# Between grease and charge: designing a binder for an arsR-type HTH domain

How do you hold on to a surface that is greasy in the middle and charged around its edge? The site here, on an HTH arsR-type domain-containing protein, sets that problem. Leucines, isoleucines and a methionine form its oily stretches, while glutamates, an aspartate and a glutamine sit among them. A binder needs nonpolar side chains to cover the first group and polar ones to answer the second, each in its proper place.

Every structure and every outcome below is computed, not measured, so whether any of these proteins truly binds remains unknown.

The target sequence: MRSVEEQCRILKAIGHPYRMEIILGLKKDGCSVTAIQKKLGIPQPTISHHLMVLKNLGILRNRRVGKKICYCVEMEEIKEILKLLAGD

The starting binder, a 68-residue minibinder: SNESIIEFYKNFAKLMLEDGVIDPKIAIKLAKGIIKKLKKDKKLDKKQKEIIKLAEEVIEKYEKILKS

Structure prediction before any mutation:
């Protein structure tokens, strides 16, 4: 069971426009962040920072797939939240 | 399931009403999403009705922030 403090950090992480777009893009495209980065038009250090924030909270998990590092949404509560956002 | 997302959103809603610092469009979209999900069920219990009321308060608060 997650503490209120942990839930606060999770809320603030997903409550950021860039991080929300990353999470939404990963659900749609699977594991690659390259298309999301190009869509957002942000520098690699900026998206790397946001990915690190999401990974450190357990929202995302990464792994190597061939020559690429892929990210997937891991946290079940976030998967459920994404269903709410997909409405309509 | 529904109970886990309801409890998770309840805590999110309380934090959004007390602390109030996330992107207003995200806050409003989440609140509208939970209301829509819960209103699909004809048998709303006391806890679900409380969550809808909290979500409505979030929308009111964050629409004001978005307008300013």
């Amino acid at each position: 069971m997650r503490s209120v403090e942990e839930q606060c950090r999770i809320l603030k992480a997903i409550g950021h426009p860039y991080r929300m777009e990353i999470i939404l893009g990963l659900k749609k495209d699977g594991c690659s962040v390259t298309a999301i980065q190009k869509k957002l038009g942000i520098p690699q250090p900026t998206i790397s920072h946001h990915l690190m924030v999401l990974k450190n909270l357990g929202i995302l998990r990464n792994r190597r797939v061939g020559k690429k590092i892929c990210y997937c949404v891991e946290m079940e509560e976030i998967k459920e939240i994404l269903k709410l956002l997909a409405g309509d | 399931s529904n109970e886990s997302i309801i409890e998770f959103y309840k805590n999110f809603a309380k934090l959004m009403l007390e602390d109030g610092v996330i992107d207003p469009k995200i806050a409003i979209k989440l609140a509208k999403g939970i209301i829509k999900k819960l209103k699909k069920d004809k048998k709303l219990d006391k806890k679900q009705k409380e969550i809808i009321k909290l979500a409505e308060e979030v929308i009111e608060k964050y629409e004001k922030i978005l307008k300013s």

In the starting model, two binder helices and the loop joining them meet the target. Helix 1 lays Ile5, Phe8, Phe12, Leu15 and Met16 along target residues that include Leu11 and Ile81. In the loop, Ile22 and Asp23 sit by the target's Gly15. Helix 2 brings Ile26, Lys29, Leu30, Ile34 and Lys37 toward the target's Met20, Leu84 and Leu85. Each step below tries one or more swaps on the running best, which at first is this design.

## Leu15→Arg, Met16→Lys and Leu30→Phe

Can helix 1 carry two positive charges here while helix 2 gains an aromatic ring? Leu15 packs against the target's Gln7, Cys8 and Leu11, Met16 against Leu11, and Leu30 against Leu85.

The trio is computed to be strongly unfavorable, and the running best stays. The model finds no reliable placement for the variant, so no new contacts can be read. Charge set against the target's Leu11 is a likely problem, though the three swaps are not separated.

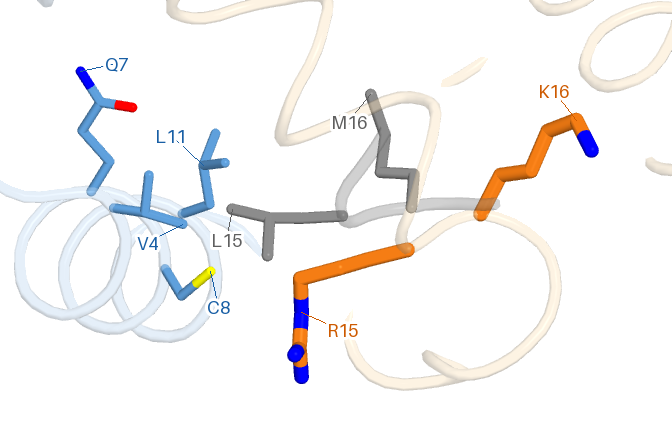
Binder swaps Leu15→Arg and Met16→Lys near the target's Val4, Gln7, Cys8 and Leu11, with old side chains gray, new ones orange and target residues blue. Dashes in these pictures mark polar contacts in a single prediction; only those that persist from model to model count as bonds in the text.

## Lys29→Arg, Leu30→Gln and Lys37→Gln

What if helix 2 becomes more polar? Lys29 and Leu30 both lie against the target's Leu85, and Lys37 rests on Leu84.

This set, too, is computed to be strongly unfavorable, so it is not kept. Its binding pose is too uncertain to interpret. Glutamine is a polar replacement for a leucine that faces another leucine, which may contribute, but the arginine and the second glutamine arrive with it.

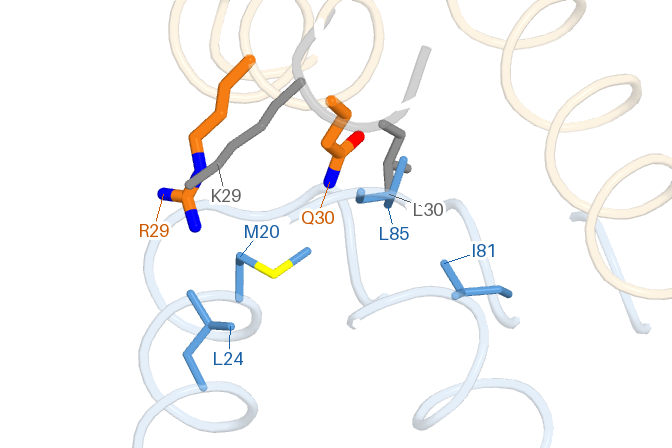
Binder swaps Leu30→Gln and Lys29→Arg near the target's Met20, Leu24, Ile81 and Leu85.

## Phe12→Glu, Met16→Phe and Gly33→Asn

Could an acid replace the aromatic ring at the center of helix 1? Phe12 packs on the target's Gln7, Ile10, Leu11, Ile14 and Ile81. Met16 touches Leu11, and Gly33 only grazes Leu84.

Strongly unfavorable is the computed verdict, and the running best is unchanged. Again the variant has no dependable pose. A negative charge among so many nonpolar target residues is a plausible cause, not an isolated one.

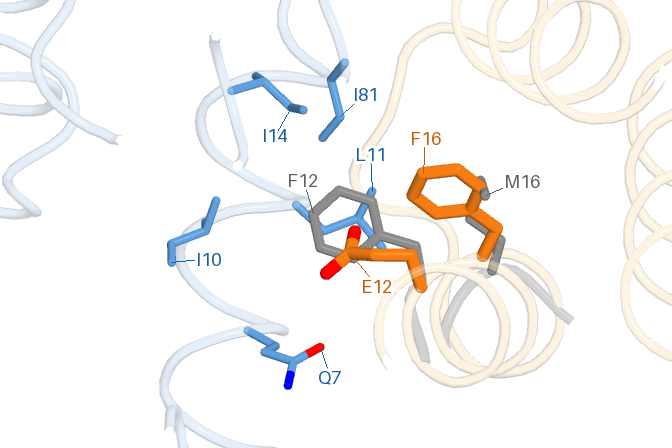
Binder swaps Phe12→Glu and Met16→Phe, laid onto the earlier design's pose, near the target's Gln7, Ile10, Leu11, Ile14 and Ile81.

## Asn11→Ile, Ile22→Ala and Gly33→Leu

Does trading a polar contact for more grease help? Asn11 hydrogen-bonds to the target's Gln7 and packs on it. Ile22, in the loop, covers Leu11 and Gly15, while Gly33 sits at the margin of Leu84.

Together these swaps are computed to be strongly unfavorable, and none is carried forward. The model does not settle on an interface. Isoleucine's side chain cannot hydrogen-bond to Gln7, which may matter, but alanine also shrinks the loop contact in the same step.

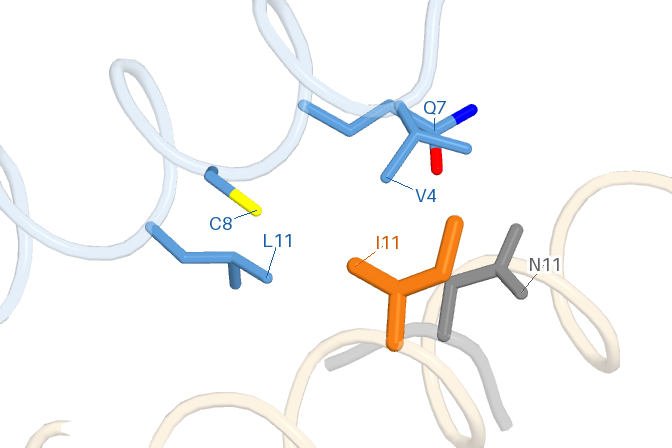
Binder swap Asn11→Ile near the target's Val4, Gln7, Cys8 and Leu11.

## Phe12→Trp

Is a larger aromatic ring any better at position 12? This single swap replaces the phenylalanine that touches Gln7, Ile10, Leu11, Ile14 and Ile81 on the target.

The change is computed to be neither favorable nor unfavorable to any clear degree, so the running best keeps Phe12. The binder shifts, and Trp12 now packs on Leu11 alone. Elsewhere, Ser4 hydrogen-bonds to the target's Glu77 and Phe8 reaches Leu11 and Ile78, while Asn11, Leu15 and Met16 each lose a packing contact. These gains and losses may roughly offset one another.

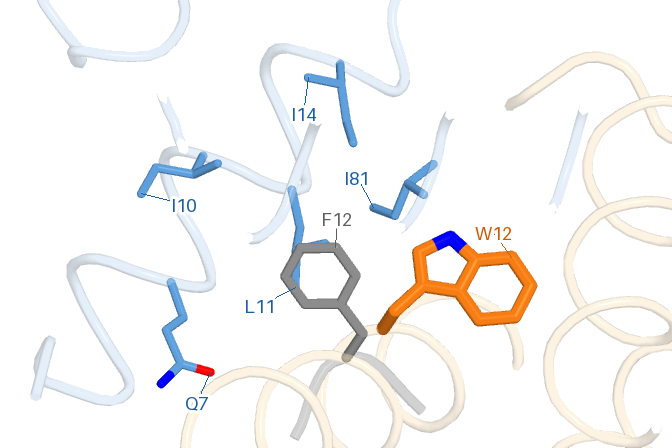
Binder swap Phe12→Trp near the target's Gln7, Ile10, Leu11, Ile14 and Ile81.

## Phe8→Leu

And what of a smaller side chain one helical turn earlier? Phe8 packs on the target's Gln7, Glu77 and Ile81.

This swap is computed to be strongly favorable, and Leu8 enters the running best. It keeps Glu77 and Ile81 but gives up Gln7, and nearby Phe12 loses Ile10 and Ile14. The contact list gets shorter, so it does not explain the gain. Perhaps the less bulky leucine is simply easier to accommodate.

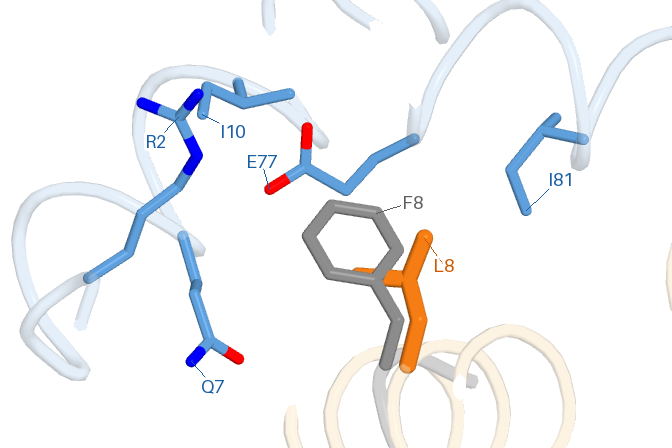
Binder swap Phe8→Leu near the target's Arg2, Gln7, Ile10, Glu77 and Ile81.

## Ile26→Trp

Could a broad aromatic ring cover more of the target from the start of helix 2? Ile26 packs on Gly15, His16 and Met20.

On this background the swap is computed to be unfavorable, and Ile26 stays. Trp26 moves its contacts to the target's Met20, Glu21 and Leu24. Tyr9 gains Leu84 and Leu30 gains Ile81, but Ile5 loses both of those target residues and Leu8 loses Ile81. The new tryptophan contacts may not repay what helix 1 gives up.

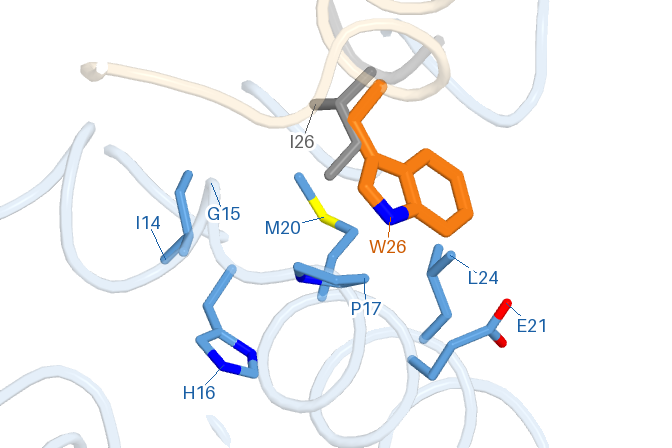
Binder swap Ile26→Trp near the target's Ile14, Gly15, His16, Pro17, Met20, Glu21 and Leu24.

## Asp23→Pro

Can a rigid residue do the loop's job? Asp23 makes a backbone-to-backbone hydrogen bond with the target's Gly15 and packs on Pro17.

Taken alone, proline is computed to be unfavorable here, so Asp23 remains. The packing on Pro17 survives, but the hydrogen bond disappears. Leu30 gains Leu84, Ile5 loses Ile81, and Lys36 loses its salt bridge with the target's Asp88. The lost polar contacts are a reasonable explanation.

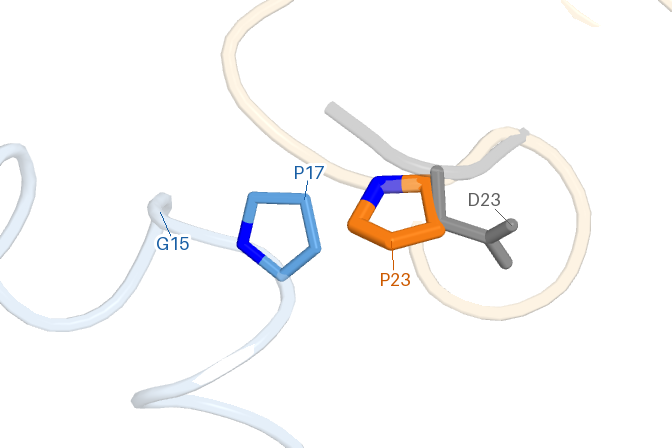
Binder swap Asp23→Pro near the target's Gly15 and Pro17, with the old binder laid onto the new pose.

## Phe12→Leu, Gly33→Ala and Lys36→Tyr

Does the slimming that was tried at position 8 also suit position 12? In the running best, Phe12 packs on the target's Leu11 and Ile81, Gly33 barely meets Leu84, and Lys36 forms a salt bridge with Asp88.

The trio is computed to be unfavorable and is set aside. Leu12 keeps both of its partners and Ala33 now packs on Leu84, but Tyr36 has no lasting contact. The pose moves: Leu8 trades Ile81 for Gln7, Leu11 and Glu80, and Ile5 loses Ile81 and Leu84. Tyrosine lacks lysine's positive charge for Asp88, one possible cost among several.

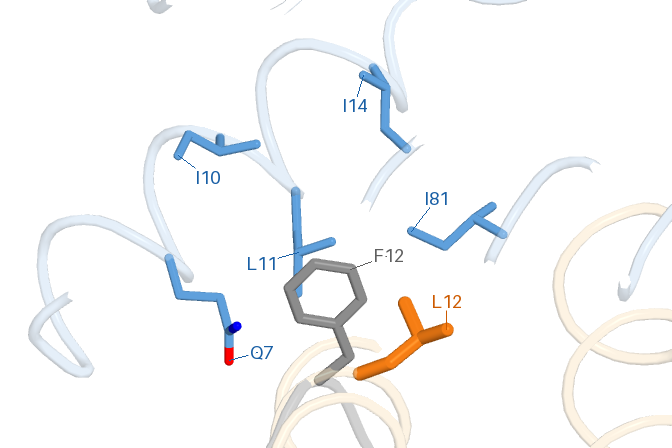
Binder swap Phe12→Leu near the target's Gln7, Ile10, Leu11, Ile14 and Ile81.

## Phe12→Leu, Leu15→Val and Leu30→His

What if leucine at position 12 comes with a trimmed Leu15 and a polar ring at position 30? Phe12 covers the target's Leu11 and Ile81, Leu15 covers Gln7, Cys8 and Leu11, and Leu30 covers Leu85.

Here the computed effect is strongly unfavorable, and the running best holds. No trustworthy pose emerges to show new contacts. Histidine is more polar than the leucine it replaces beside Leu85, which could hurt, but the step cannot single it out.

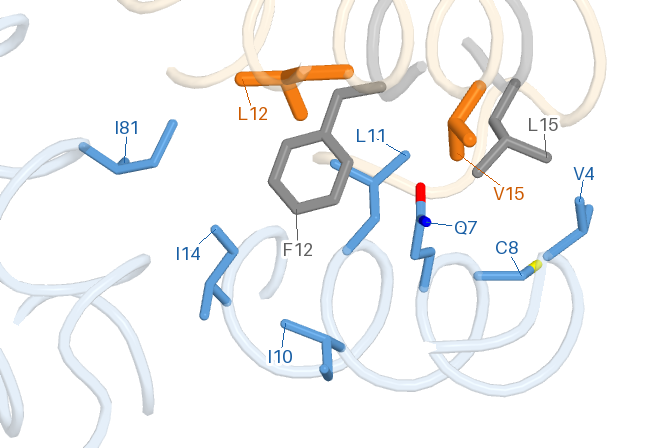
Binder swaps Leu15→Val and Phe12→Leu, laid onto the earlier design's pose, near the target's Val4, Gln7, Cys8, Ile10, Leu11, Ile14 and Ile81.

## Ile22→Leu

Does the branching of a loop side chain matter when its size and greasiness do not change? Ile22 packs on the target's Leu11 and Gly15.

The swap is computed to be unfavorable, so Ile22 is retained. Leu22 holds Leu11 and exchanges Gly15 for Ile14. Leu8 gains Gln7, Leu30 gains Ile81, and Lys29's side chain hydrogen-bonds to the backbone of Leu85. Against that, Ile5 loses Ile81, Leu15 loses Gln7 and Met16 loses Leu11. The contacts give no clear reason for the balance.

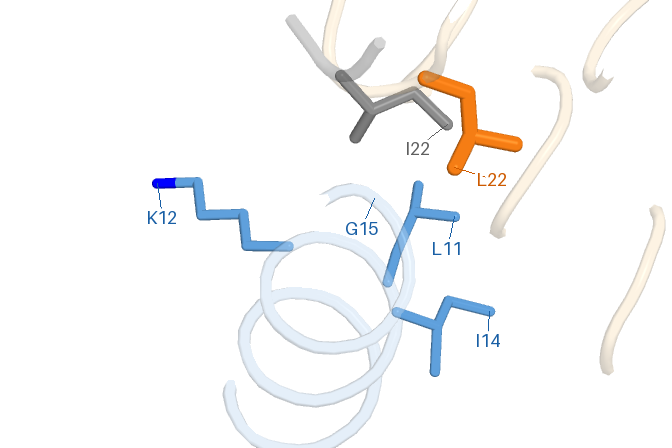
Binder swap Ile22→Leu near the target's Leu11, Lys12, Ile14 and Gly15.

## Lys37→Ser

How much does the long side chain of Lys37, resting on the target's Leu84, contribute?

Very little, by this prediction: the swap is computed to be about neutral, and the running best keeps lysine. Ser37 hardly reaches Leu84, as its small size would suggest, and Lys36 loses its salt bridge with Asp88. Neither loss shifts the computed result much.

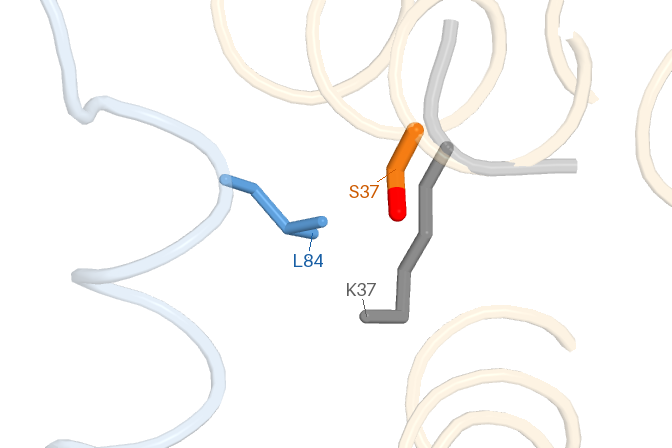
Binder swap Lys37→Ser near the target's Leu84.

## Ile5→Lys, Asp23→Pro and Ile26→Trp

Can two swaps already tried singly behave differently together, with a new lysine beside them? Ile5 packs on the target's Glu80, Ile81 and Leu84. Asp23 bonds to Gly15 and touches Pro17, and Ile26 packs on Gly15, His16 and Met20.

As a set they are computed to be favorable, and all three join the running best. Lys5 packs on Glu80, Pro23 on Gly15, and Trp26 on Met20, Leu24 and Leu85. Glu7 reaches Met1, while Leu8 gains Gln7 and Glu80 but loses Ile81. Met16 and Ile22 loosen from Leu11. Lysine's charge is a sensible match for Glu80, yet the credit belongs to the combination.

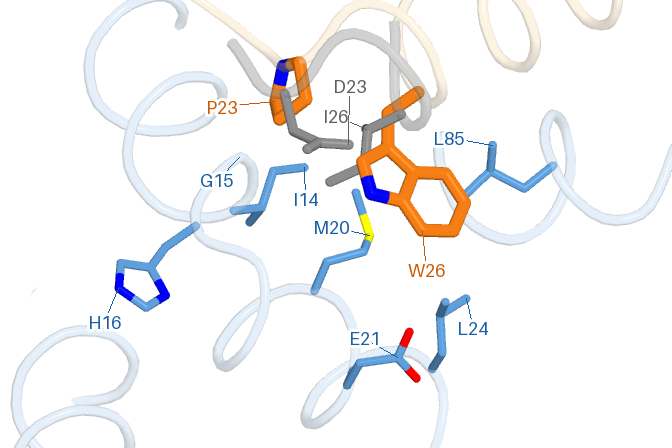
Binder swaps Ile26→Trp and Asp23→Pro near the target's Ile14, Gly15, His16, Met20, Glu21, Leu24 and Leu85.

## Lys5→Pro, Leu8→Glu and Pro23→Gly

Will this new arrangement accept further change at two of the same positions? Lys5 packs on the target's Glu80, Leu8 on Gln7, Glu77 and Glu80, and Pro23 on Gly15.

The answer is computed to be strongly unfavorable, and all three swaps are dropped. The model offers no firm pose. Glu8 would bring negative charge toward two target glutamates, a likely but unisolated source of trouble.

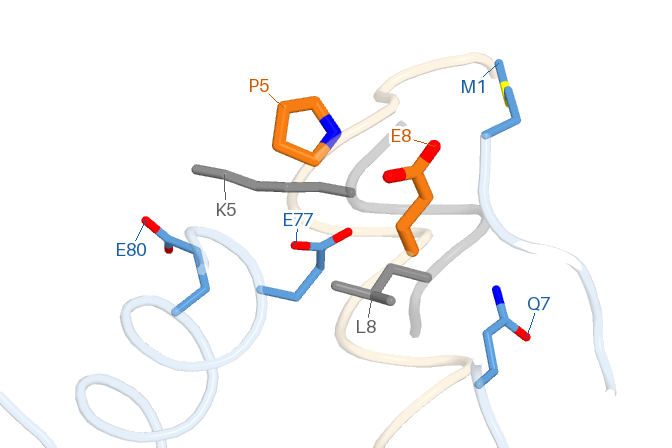
Binder swaps Leu8→Glu and Lys5→Pro near the target's Met1, Gln7, Glu77 and Glu80.

## Tyr9→Arg

If the target offers Glu80, why not meet it with a full positive charge? Tyr9 hydrogen-bonds to Glu80 and packs on both Glu80 and Leu84.

Alone, this swap is computed to be strongly unfavorable, and Tyr9 stays. Arg9 does form a salt bridge with Glu80, but the packing on Leu84 is gone. Tyrosine can serve a polar and a nonpolar neighbor at once, and losing the second role probably costs more than the charge pair returns.

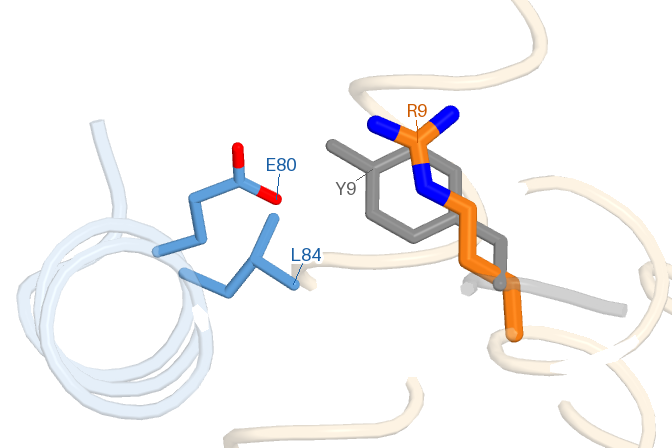
Binder swap Tyr9→Arg near the target's Glu80 and Leu84.

## Leu15→Arg, Lys36→Ala and Lys40→Leu

Does arginine fare differently at position 15 on the improved background? Leu15 now packs on the target's Val4, Gln7, Cys8 and Leu11. Lys36's side chain hydrogen-bonds to the backbone of Gly87, and Lys40 lies near Asp88.

The three swaps are computed to be strongly unfavorable and go no further. Arg15 keeps Val4, Gln7 and Leu11 but loses Cys8, while Ala36 and Leu40 have no steady contact. Lys29 gains Leu85, and Leu8 loses Gln7. Removing two lysines beside the acidic Asp88 may weaken that edge, though Arg15 could matter as much.

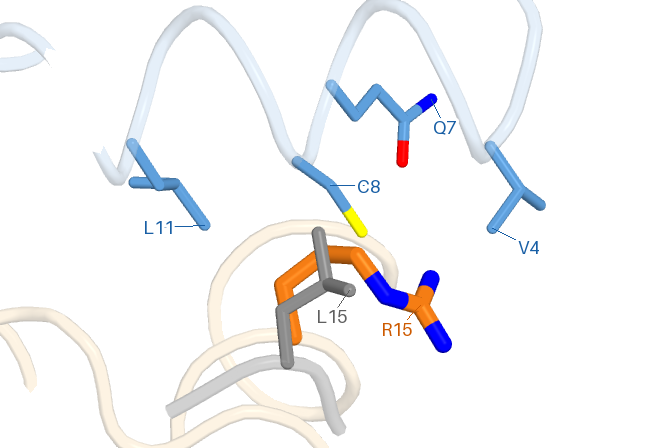
Binder swap Leu15→Arg near the target's Val4, Gln7, Cys8 and Leu11.

## Leu8→His, Tyr9→Ser and Lys37→Glu

What happens when three contact residues change character together? Leu8 packs on the target's Gln7, Glu77 and Glu80, Tyr9 serves Glu80 and Leu84, and Lys37 skims Leu84 and Asp88.

The set is computed to be strongly unfavorable, leaving the running best as it was. Its pose is too doubtful for contacts to be assigned. Glu37 would place like charge near Asp88, one possible factor among three.

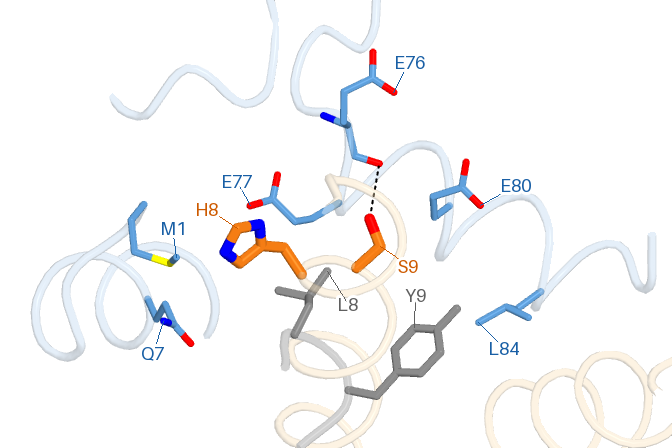
Binder swaps Leu8→His and Tyr9→Ser near the target's Met1, Gln7, Glu76, Glu77, Glu80 and Leu84.

## Leu8→Thr

Is small size enough at position 8, or does the side chain also need to be greasy? Leu8 packs on the target's Gln7, Glu77 and Glu80.

Threonine is computed to be unfavorable, so leucine remains. Thr8 makes only faint contact with Met1, Gln7 and Glu77. Being shorter and more polar than leucine, it probably fills the space less well.

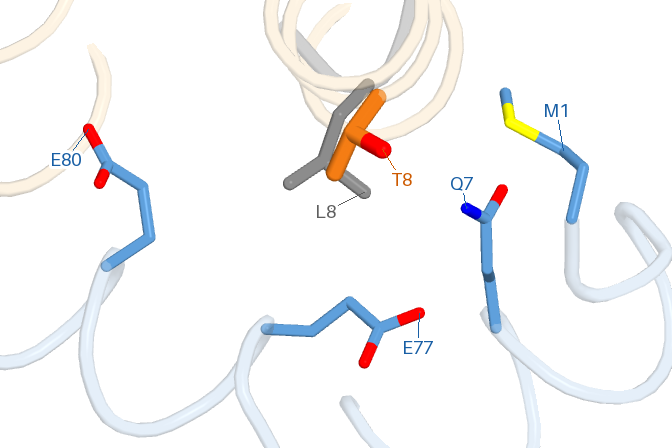
Binder swap Leu8→Thr near the target's Met1, Gln7, Glu77 and Glu80.

## Phe12→Ile, Met16→Leu and Ile22→Leu

Can three nonpolar residues be reshaped without losing their character? Phe12 packs on the target's Leu11 and Ile81, while Met16 and Ile22 have only light contact around Leu11.

Together they are computed to be favorable, and all three enter the running best. Ile12 keeps Ile81, Leu16 has no steady partner, and Leu22 packs on Leu11 and Ile14. Lys29 also gains Leu85. Leu22 made the same two contacts when it was tried alone, with the opposite outcome, so those contacts do not explain the gain.

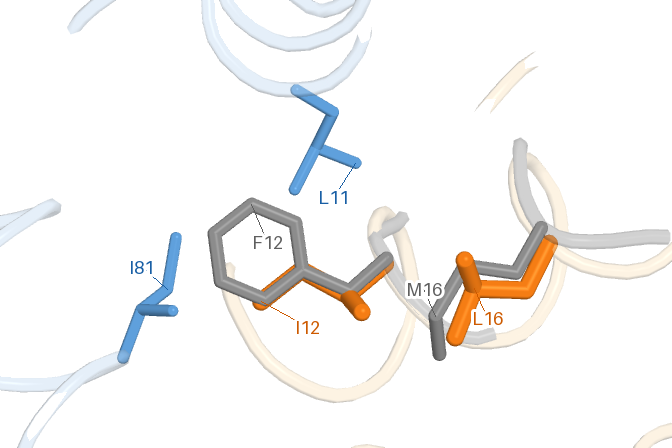
Binder swaps Phe12→Ile and Met16→Leu near the target's Leu11 and Ile81.

## The best design

That last running best is the overall best, and its computed gain over the start is large. It carries Ile5→Lys, Phe8→Leu, Phe12→Ile, Met16→Leu, Ile22→Leu, Asp23→Pro and Ile26→Trp.

The final binder sequence: SNESKIELYKNIAKLLLEDGVLPPKWAIKLAKGIIKKLKKDKKLDKKQKEIIKLAEEVIEKYEKILKS

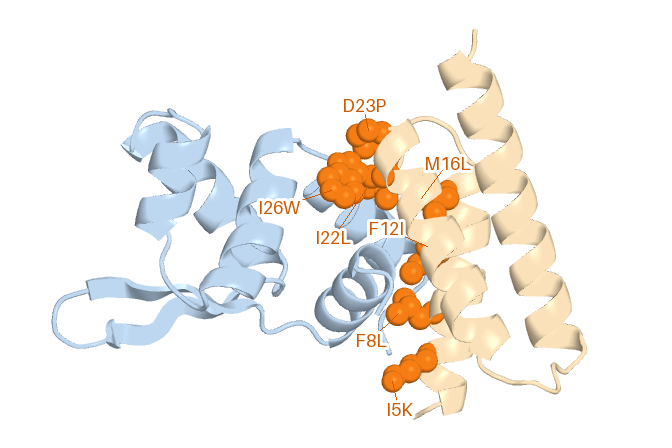
The whole final complex, with the target in pale blue, the binder in pale orange and the side chains that differ from the start as orange spheres.

## What this target wants from a binder

The predictions favor a nonpolar core with selective polar contacts around it. On helix 1, leucine at position 8 has the clearest support: it beat phenylalanine and threonine in single swaps. Position 12 favors a nonpolar side chain, though its exact shape depends on the background. Leu15 covers the target's Val4, Gln7, Cys8 and Leu11, and every step that changed it scored poorly, always with other swaps present.

Tyr9 deserves protection, because it answers both Glu80 and Leu84, and a salt bridge alone did not replace it. Lys5 faces Glu80 with a suitable charge, while Asn11 keeps a hydrogen bond to Gln7. Neither has been tested in isolation.

In the loop and early helix 2, Leu22, Pro23 and Trp26 work as parts of a set. Each was unfavorable when introduced alone on an earlier background, which is a good reason to retest swaps in new company. Further along, the predictions favor keeping Leu30 against Ile81, Leu84 and Leu85, and lysines at 36 and 40 near Gly87 and Asp88, though the evidence comes only from grouped swaps. Lys37 looks more replaceable, since serine was about neutral.

What to avoid, then, is negative charge near the target's glutamates and Asp88, and polar or charged side chains where leucines meet its nonpolar surface. Those cautions rest partly on combined swaps, and all of them on predictions.